The target is a gamma carbonic anhydrase from diatoms (Bacillariophyta).

Target sequence: MVRKVGQSLDGLGSSMEVCKYKDRLVPSTRFVAVDGVTPTVDPLTAFVAPSASVIGDVTLGKNSSVWYGATVRGDVHKVSIGENTCVGDRAVIHVAKIQGDFPSVIGDNVTIGPGAIVHAATLKNSVVVGANAQVLDGSVVEQNSIIAAGAVVTPGTTVGEGQYWSGSPAKMVRKVSAEELASSAENTVETLELARMHHFETSKDHEQIQKDEEAYEDAMTRDPEYWQPDPNAKEEGDVLGQGSPGLIFDTVLTNPEEGLKLKQQRKAA

Starting nanobody, numbered sequentially: DVQLQESGGGLVQAGGSLRLSCAASGSDLDRLNVGWWRQAPGKEREFVARILLGGSINLADSVKGRFTISIDSAENTLALQMNRLKPEDTAVYYCFATKGRLYWGQGTQVTVSS

All structures and outcomes here come from comparing computed models, and none has been measured.

Round 1. Should I worry that N33I+R50A+L53Y might wreck binding?

Result: Yes, binding is predicted to worsen sharply, so the starting design remains the reference. Binder Arg50, in CDR2, hydrogen-bonds to target Ser126, Asn144 and the Leu181 backbone, which alanine's side chain cannot do. That loss may matter, but the other mutations also alter contacting residues, and the variant cannot be placed reliably.

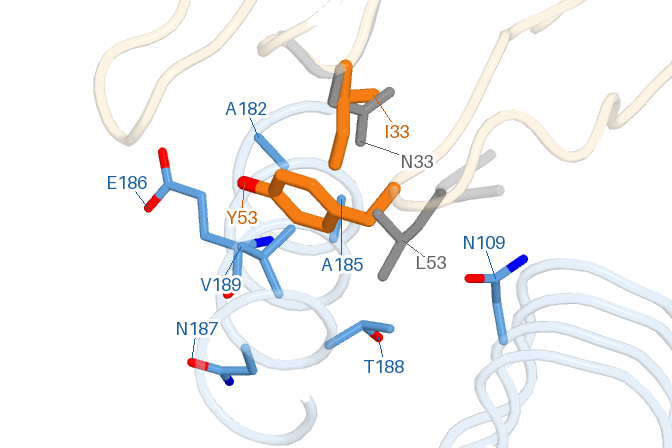
L53Y and N33I overlaid on the reference pose, with old side chains gray, new ones orange and target residues, including Ala185 and Val189, blue. Each close-up shows one of several predicted models, with close polar atoms joined by dashes; the text counts only contacts that most of the models share.

Round 2. Which binds more strongly, L53M+G100Y+L102R or the reference?

Result: The reference, by a wide predicted margin. Its Leu53 rests against target Asn84, Thr188 and Val189, its Leu102 against Ala178 and Glu179, and its Gly100 grazes Glu186. Longer side chains may fit poorly along this helix, though no dependable pose shows it.

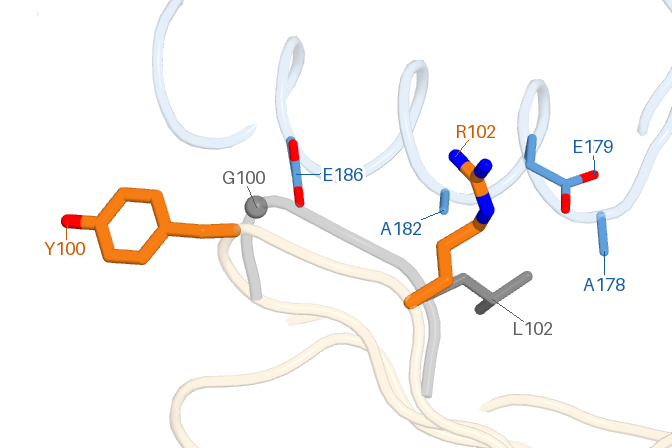
L102R and G100Y overlaid on the reference pose near target Ala178, Glu179 and Glu186.

Round 3. What does R50E+L53M+S56E do to affinity?

Result: It lowers predicted affinity greatly and leaves the pose uncertain. Binder position 50 reverses its charge, while Ser56, which hydrogen-bonds to target Asp108, becomes acidic itself. Lost hydrogen bonds and repulsion are both plausible causes.

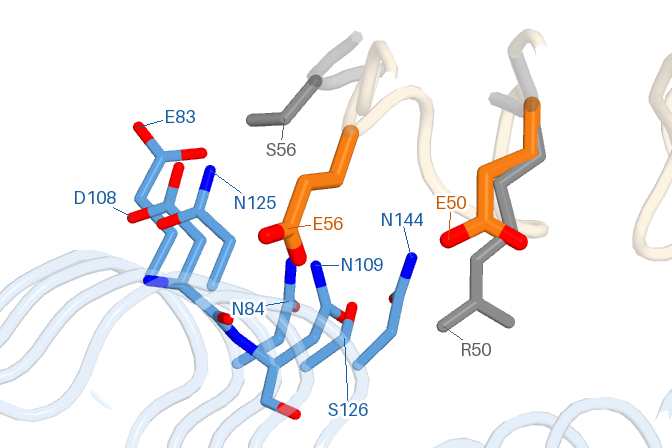
R50E and S56E overlaid on the reference pose near target Asp108, Ser126 and Asn144.

Round 4. Is L52P+L53F+G100S a threat to binding?

Result: Yes, modelled binding is far weaker, with no trustworthy placement. In the reference, Leu52 lies against target Asn109, and the Leu53 backbone hydrogen-bonds to target Asn84. Proline could distort this stretch of CDR2, but its effect is not isolated.

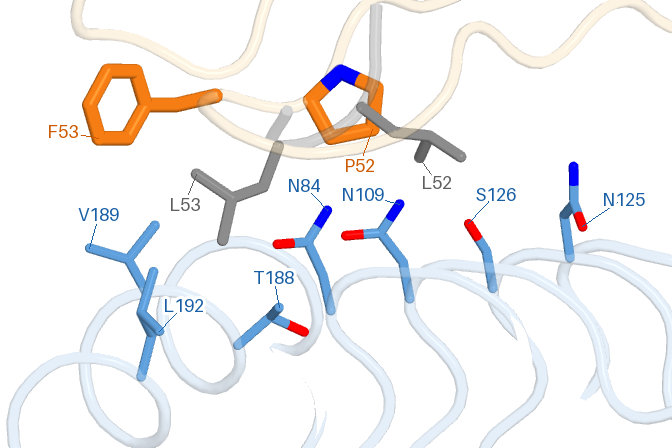
L53F and L52P overlaid on the reference pose near target Asn84, Asn109 and Val189.

Round 5. How does L53I+L59H+L102D rank against the reference?

Result: The reference is predicted to bind much more strongly. Binder Leu59 holds target Gln143 through its backbone, which histidine could also do, whereas Asp102 would bring a negative charge beside target Glu179. Without a settled pose, that repulsion is only a guess at the cause.

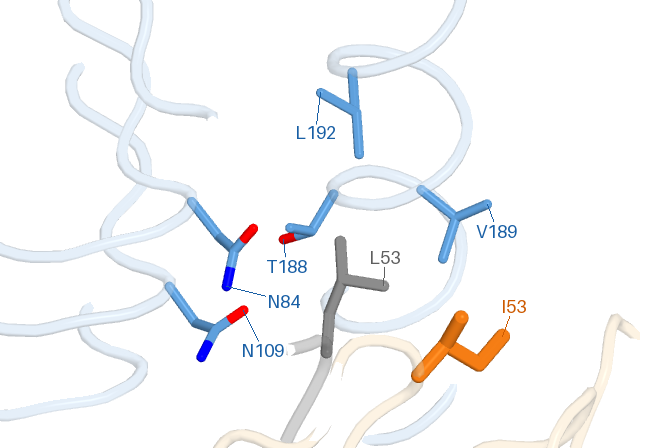
L53I overlaid on the reference pose near target Asn84, Thr188 and Val189.

Round 6. What happens to affinity with N33V+R50F+L102H?

Result: Computed affinity falls steeply, and no reliable pose emerges. Phenylalanine might preserve binder Arg50's packing against target Leu181, but cannot supply its hydrogen bonds. Replacing binder Asn33, beside target Ala185, or binder Leu102 may contribute too.

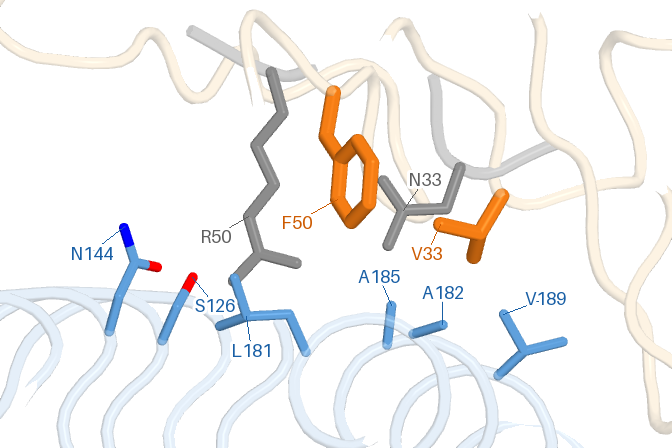
R50F and N33V with target Ser126, Asn144, Leu181 and Ala185.

Round 7. Could G100R spoil binding?

Result: Yes, binding is expected to be far worse. Binder Gly100, in CDR3, only brushes target Glu186. Arginine would complement that charge, yet the variant finds no convincing placement, and the contacts do not explain why.

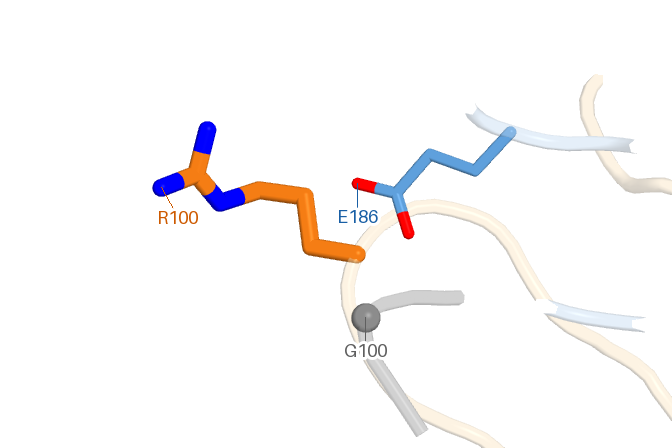
G100R with target Glu186.

Round 8. Which holds the target more tightly, L52D or the reference?

Result: The reference is predicted to be far tighter. Binder Leu52 sits against target Asn109, and this mutation alone leaves the pose unresolved. Aspartate is shorter and costly to remove from water, so it probably makes a poor packing partner here.

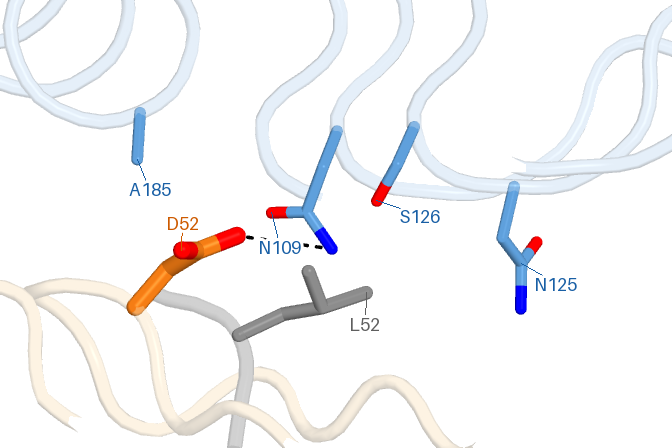
L52D with target Asn109, Asn125, Ser126 and Ala185.

Round 9. How does L52T+L53E+T98V affect affinity?

Result: It lowers predicted affinity sharply, and the starting design is still the reference. Both binder leucines become polar, while Thr98, against target Ala182, loses its hydroxyl. Weaker packing on target Asn109 and Val189 is a reasonable inference, although the variant's position is uncertain.

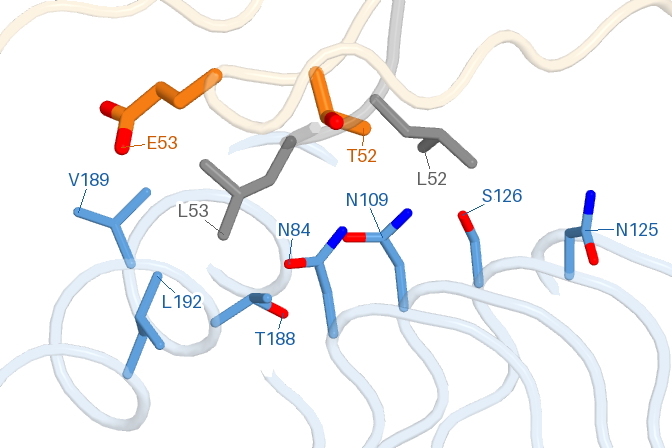
L53E and L52T overlaid on the reference pose near target Asn84, Asn109 and Val189.

Round 10. Should I worry that D30G+K99R+G100R might wreck binding?

Result: No, it is predicted to enhance binding greatly, and this variant becomes the reference. Binder Arg100 hydrogen-bonds through its backbone to target Glu186, Arg99 grazes that residue as lysine did, and position 30 has no steady contact before or after. Elsewhere, binder Phe47 gains packing on target Leu181, and binder Asp61 a hydrogen bond to target Gln143. Binder Asn33 and Leu53 lose touch with target Ala185 and Asn84, respectively.

A more positive binder may suit this acidic surface. However, G100R alone fared badly, so the gain can only be credited to the combination.

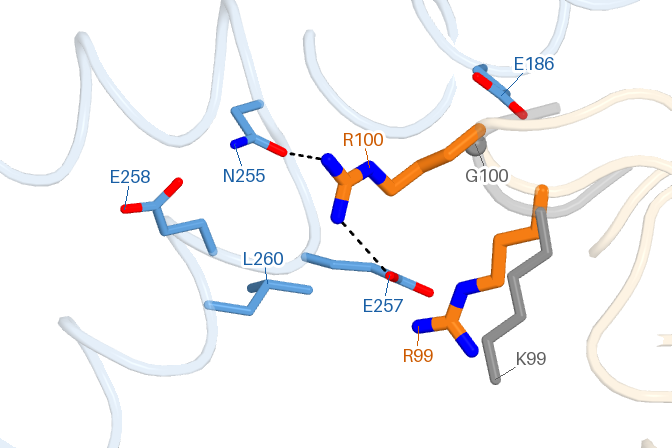
G100R and K99R with target Glu186, Glu257 and Glu258.

Round 11. Which binds more strongly, L59V or the reference?

Result: Neither; they look equivalent in the prediction, and Leu59 stays. The hydrogen bond to target Gln143 uses the binder's backbone and survives, which probably explains the tolerance. Binder Arg99 also settles against target Glu186, without a clear benefit.

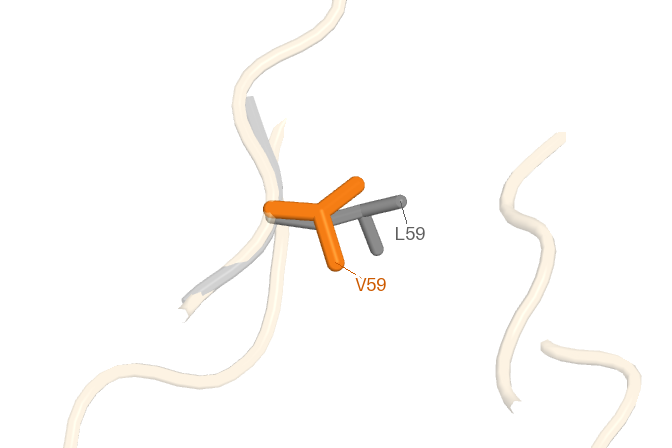
L59V, with no target residue close enough to be drawn.

Round 12. What does T98S do to affinity?

Result: It raises predicted affinity, and Ser98 joins the reference. Binder Thr98 lies against target Ala182 and hydrogen-bonds to Glu186, whereas serine merely skims Ala182, so its own contacts do not explain the gain. In the resulting design, binder Arg99 forms a salt bridge with target Glu186, which a smaller neighbour may help accommodate.

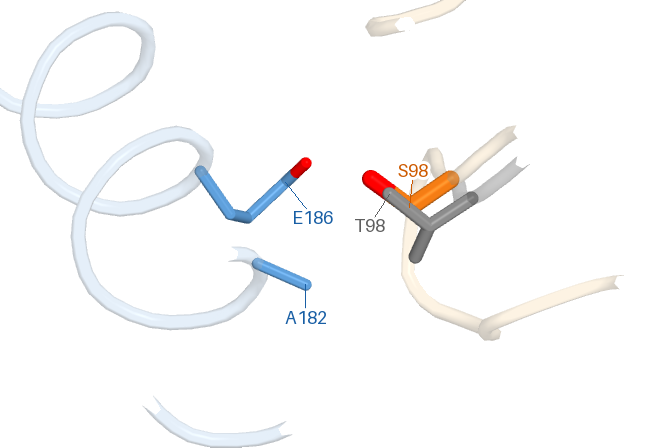
T98S with target Ala182 and Glu186.

Round 13. Is R50Q+L52Q+R99I a risk to binding?

Result: Yes, modelled binding worsens greatly. Binder Gln50 hardly reaches target Ser126 and Asn144, and Ile99 cannot form the salt bridge. The binder's Phe47 and Asn58 also lose their contacts with target Leu181 and Gln143, respectively. Binder Gln52 stays against target Asn109 and adds a hydrogen bond to Ser126, and others appear to target Asn84, Asp108 and Asn125, but these apparently cannot compensate.

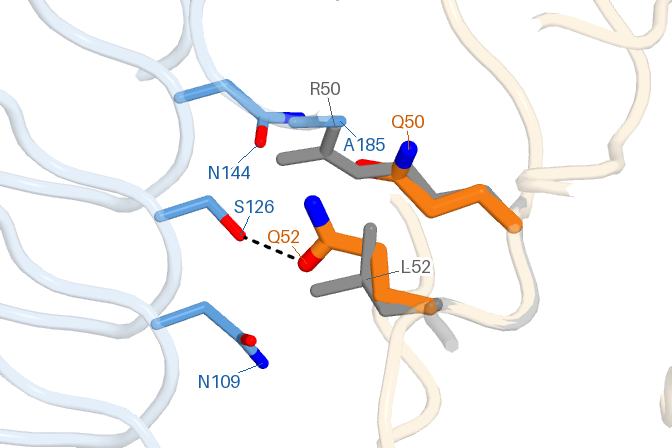
R50Q and L52Q near target Asn109, Ser126 and Asn144, with the reference binder overlaid on the new pose.

Round 14. How does L52V+S98H+R99K compare with the reference?

Result: The reference has much stronger predicted binding, and the variant lacks a dependable pose. Valine has less reach toward target Asn109, histidine adds bulk near target Ala182, and lysine may not reproduce arginine's pairing with target Glu186. Any of these could contribute.

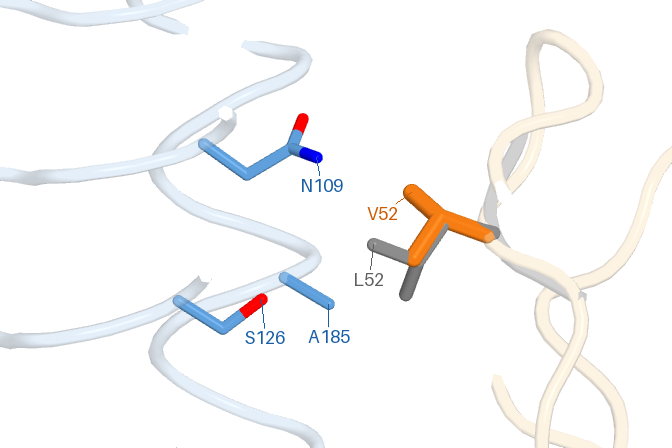
L52V overlaid on the reference pose near target Asn109, Ser126 and Ala185.

Round 15. What is the effect of S98L on affinity?

Result: Predicted affinity drops steeply, so Ser98 stays. Binder Leu98 presses against target Ala182 and Glu186, while binder Arg99 loses its salt bridge. The larger side chain seems to gain packing by displacing a more valuable charge pair.

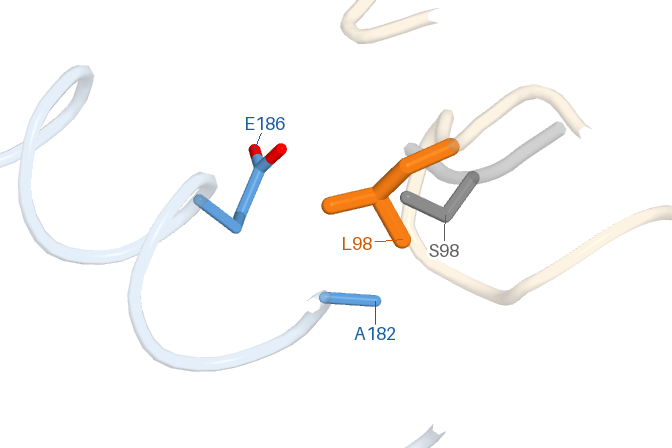
S98L with target Ala182 and Glu186.

Round 16. Should I be concerned about S98V+R100Y+L102R?

Result: Yes, binding is predicted to be far weaker. The binder gains bulk at position 98, loses the positive charge at 100 near target Glu186, and gives up the leucine lying on target Ala178 and Glu179. The pose is uncertain, and the three effects cannot be separated.

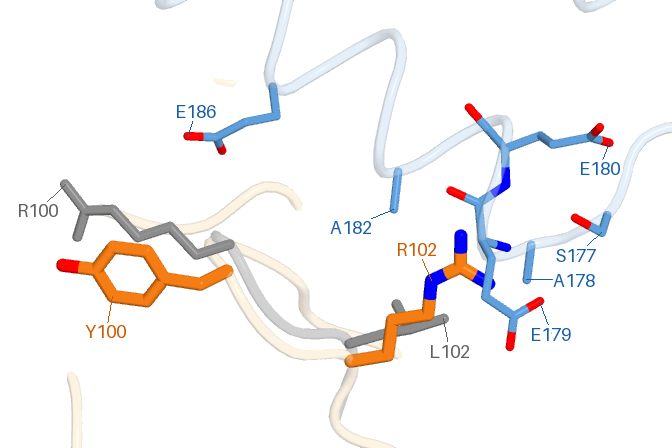
L102R and R100Y overlaid on the reference pose near target Ala178, Glu179 and Glu186.

The best design overall carries D30G+T98S+K99R+G100R. Its interface is modelled with confidence, and its predicted binding is far better than the starting design's.

Final sequence: DVQLQESGGGLVQAGGSLRLSCAASGSDLGRLNVGWWRQAPGKEREFVARILLGGSINLADSVKGRFTISIDSAENTLALQMNRLKPEDTAVYYCFASRRRLYWGQGTQVTVSS

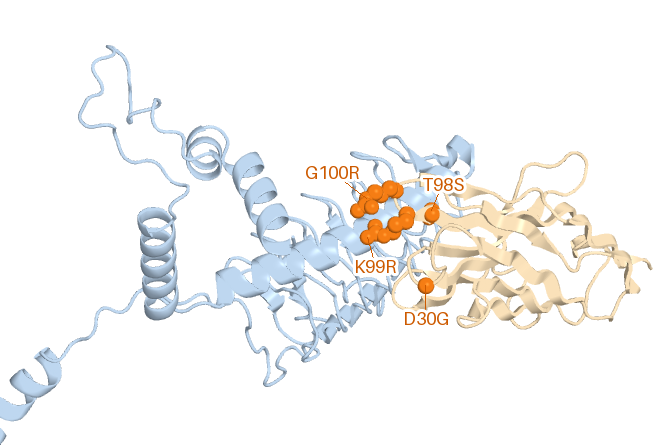
The final complex, with the target pale blue, the binder pale orange and side chains that differ from the start as orange spheres.

What does this target want from a binder?

The predictions favor nonpolar packing along the target helix from Ala178 to Val189, supplied by binder Trp37, Phe47, Leu53, Leu102 and Trp104. On the neighbouring loops, they favor binder Arg50 hydrogen-bonding to target Ser126 and Asn144, and binder Leu52 resting on target Asn109. Binder Asn58, Asp61 and the backbone of position 59, where leucine or valine serves, hold target Gln143.

Around target Glu186, they favor a small serine at binder position 98, a salt-bridging Arg99 and a backbone hydrogen bond from Arg100, with the arginines introduced together with Gly30. They argue against aspartate at 52, bulk at 98 and G100R on its own. Every variant replacing binder Arg50, Leu53 or Leu102 also fares much worse, though always alongside other mutations, so keeping those three is a precaution whose individual value is untested.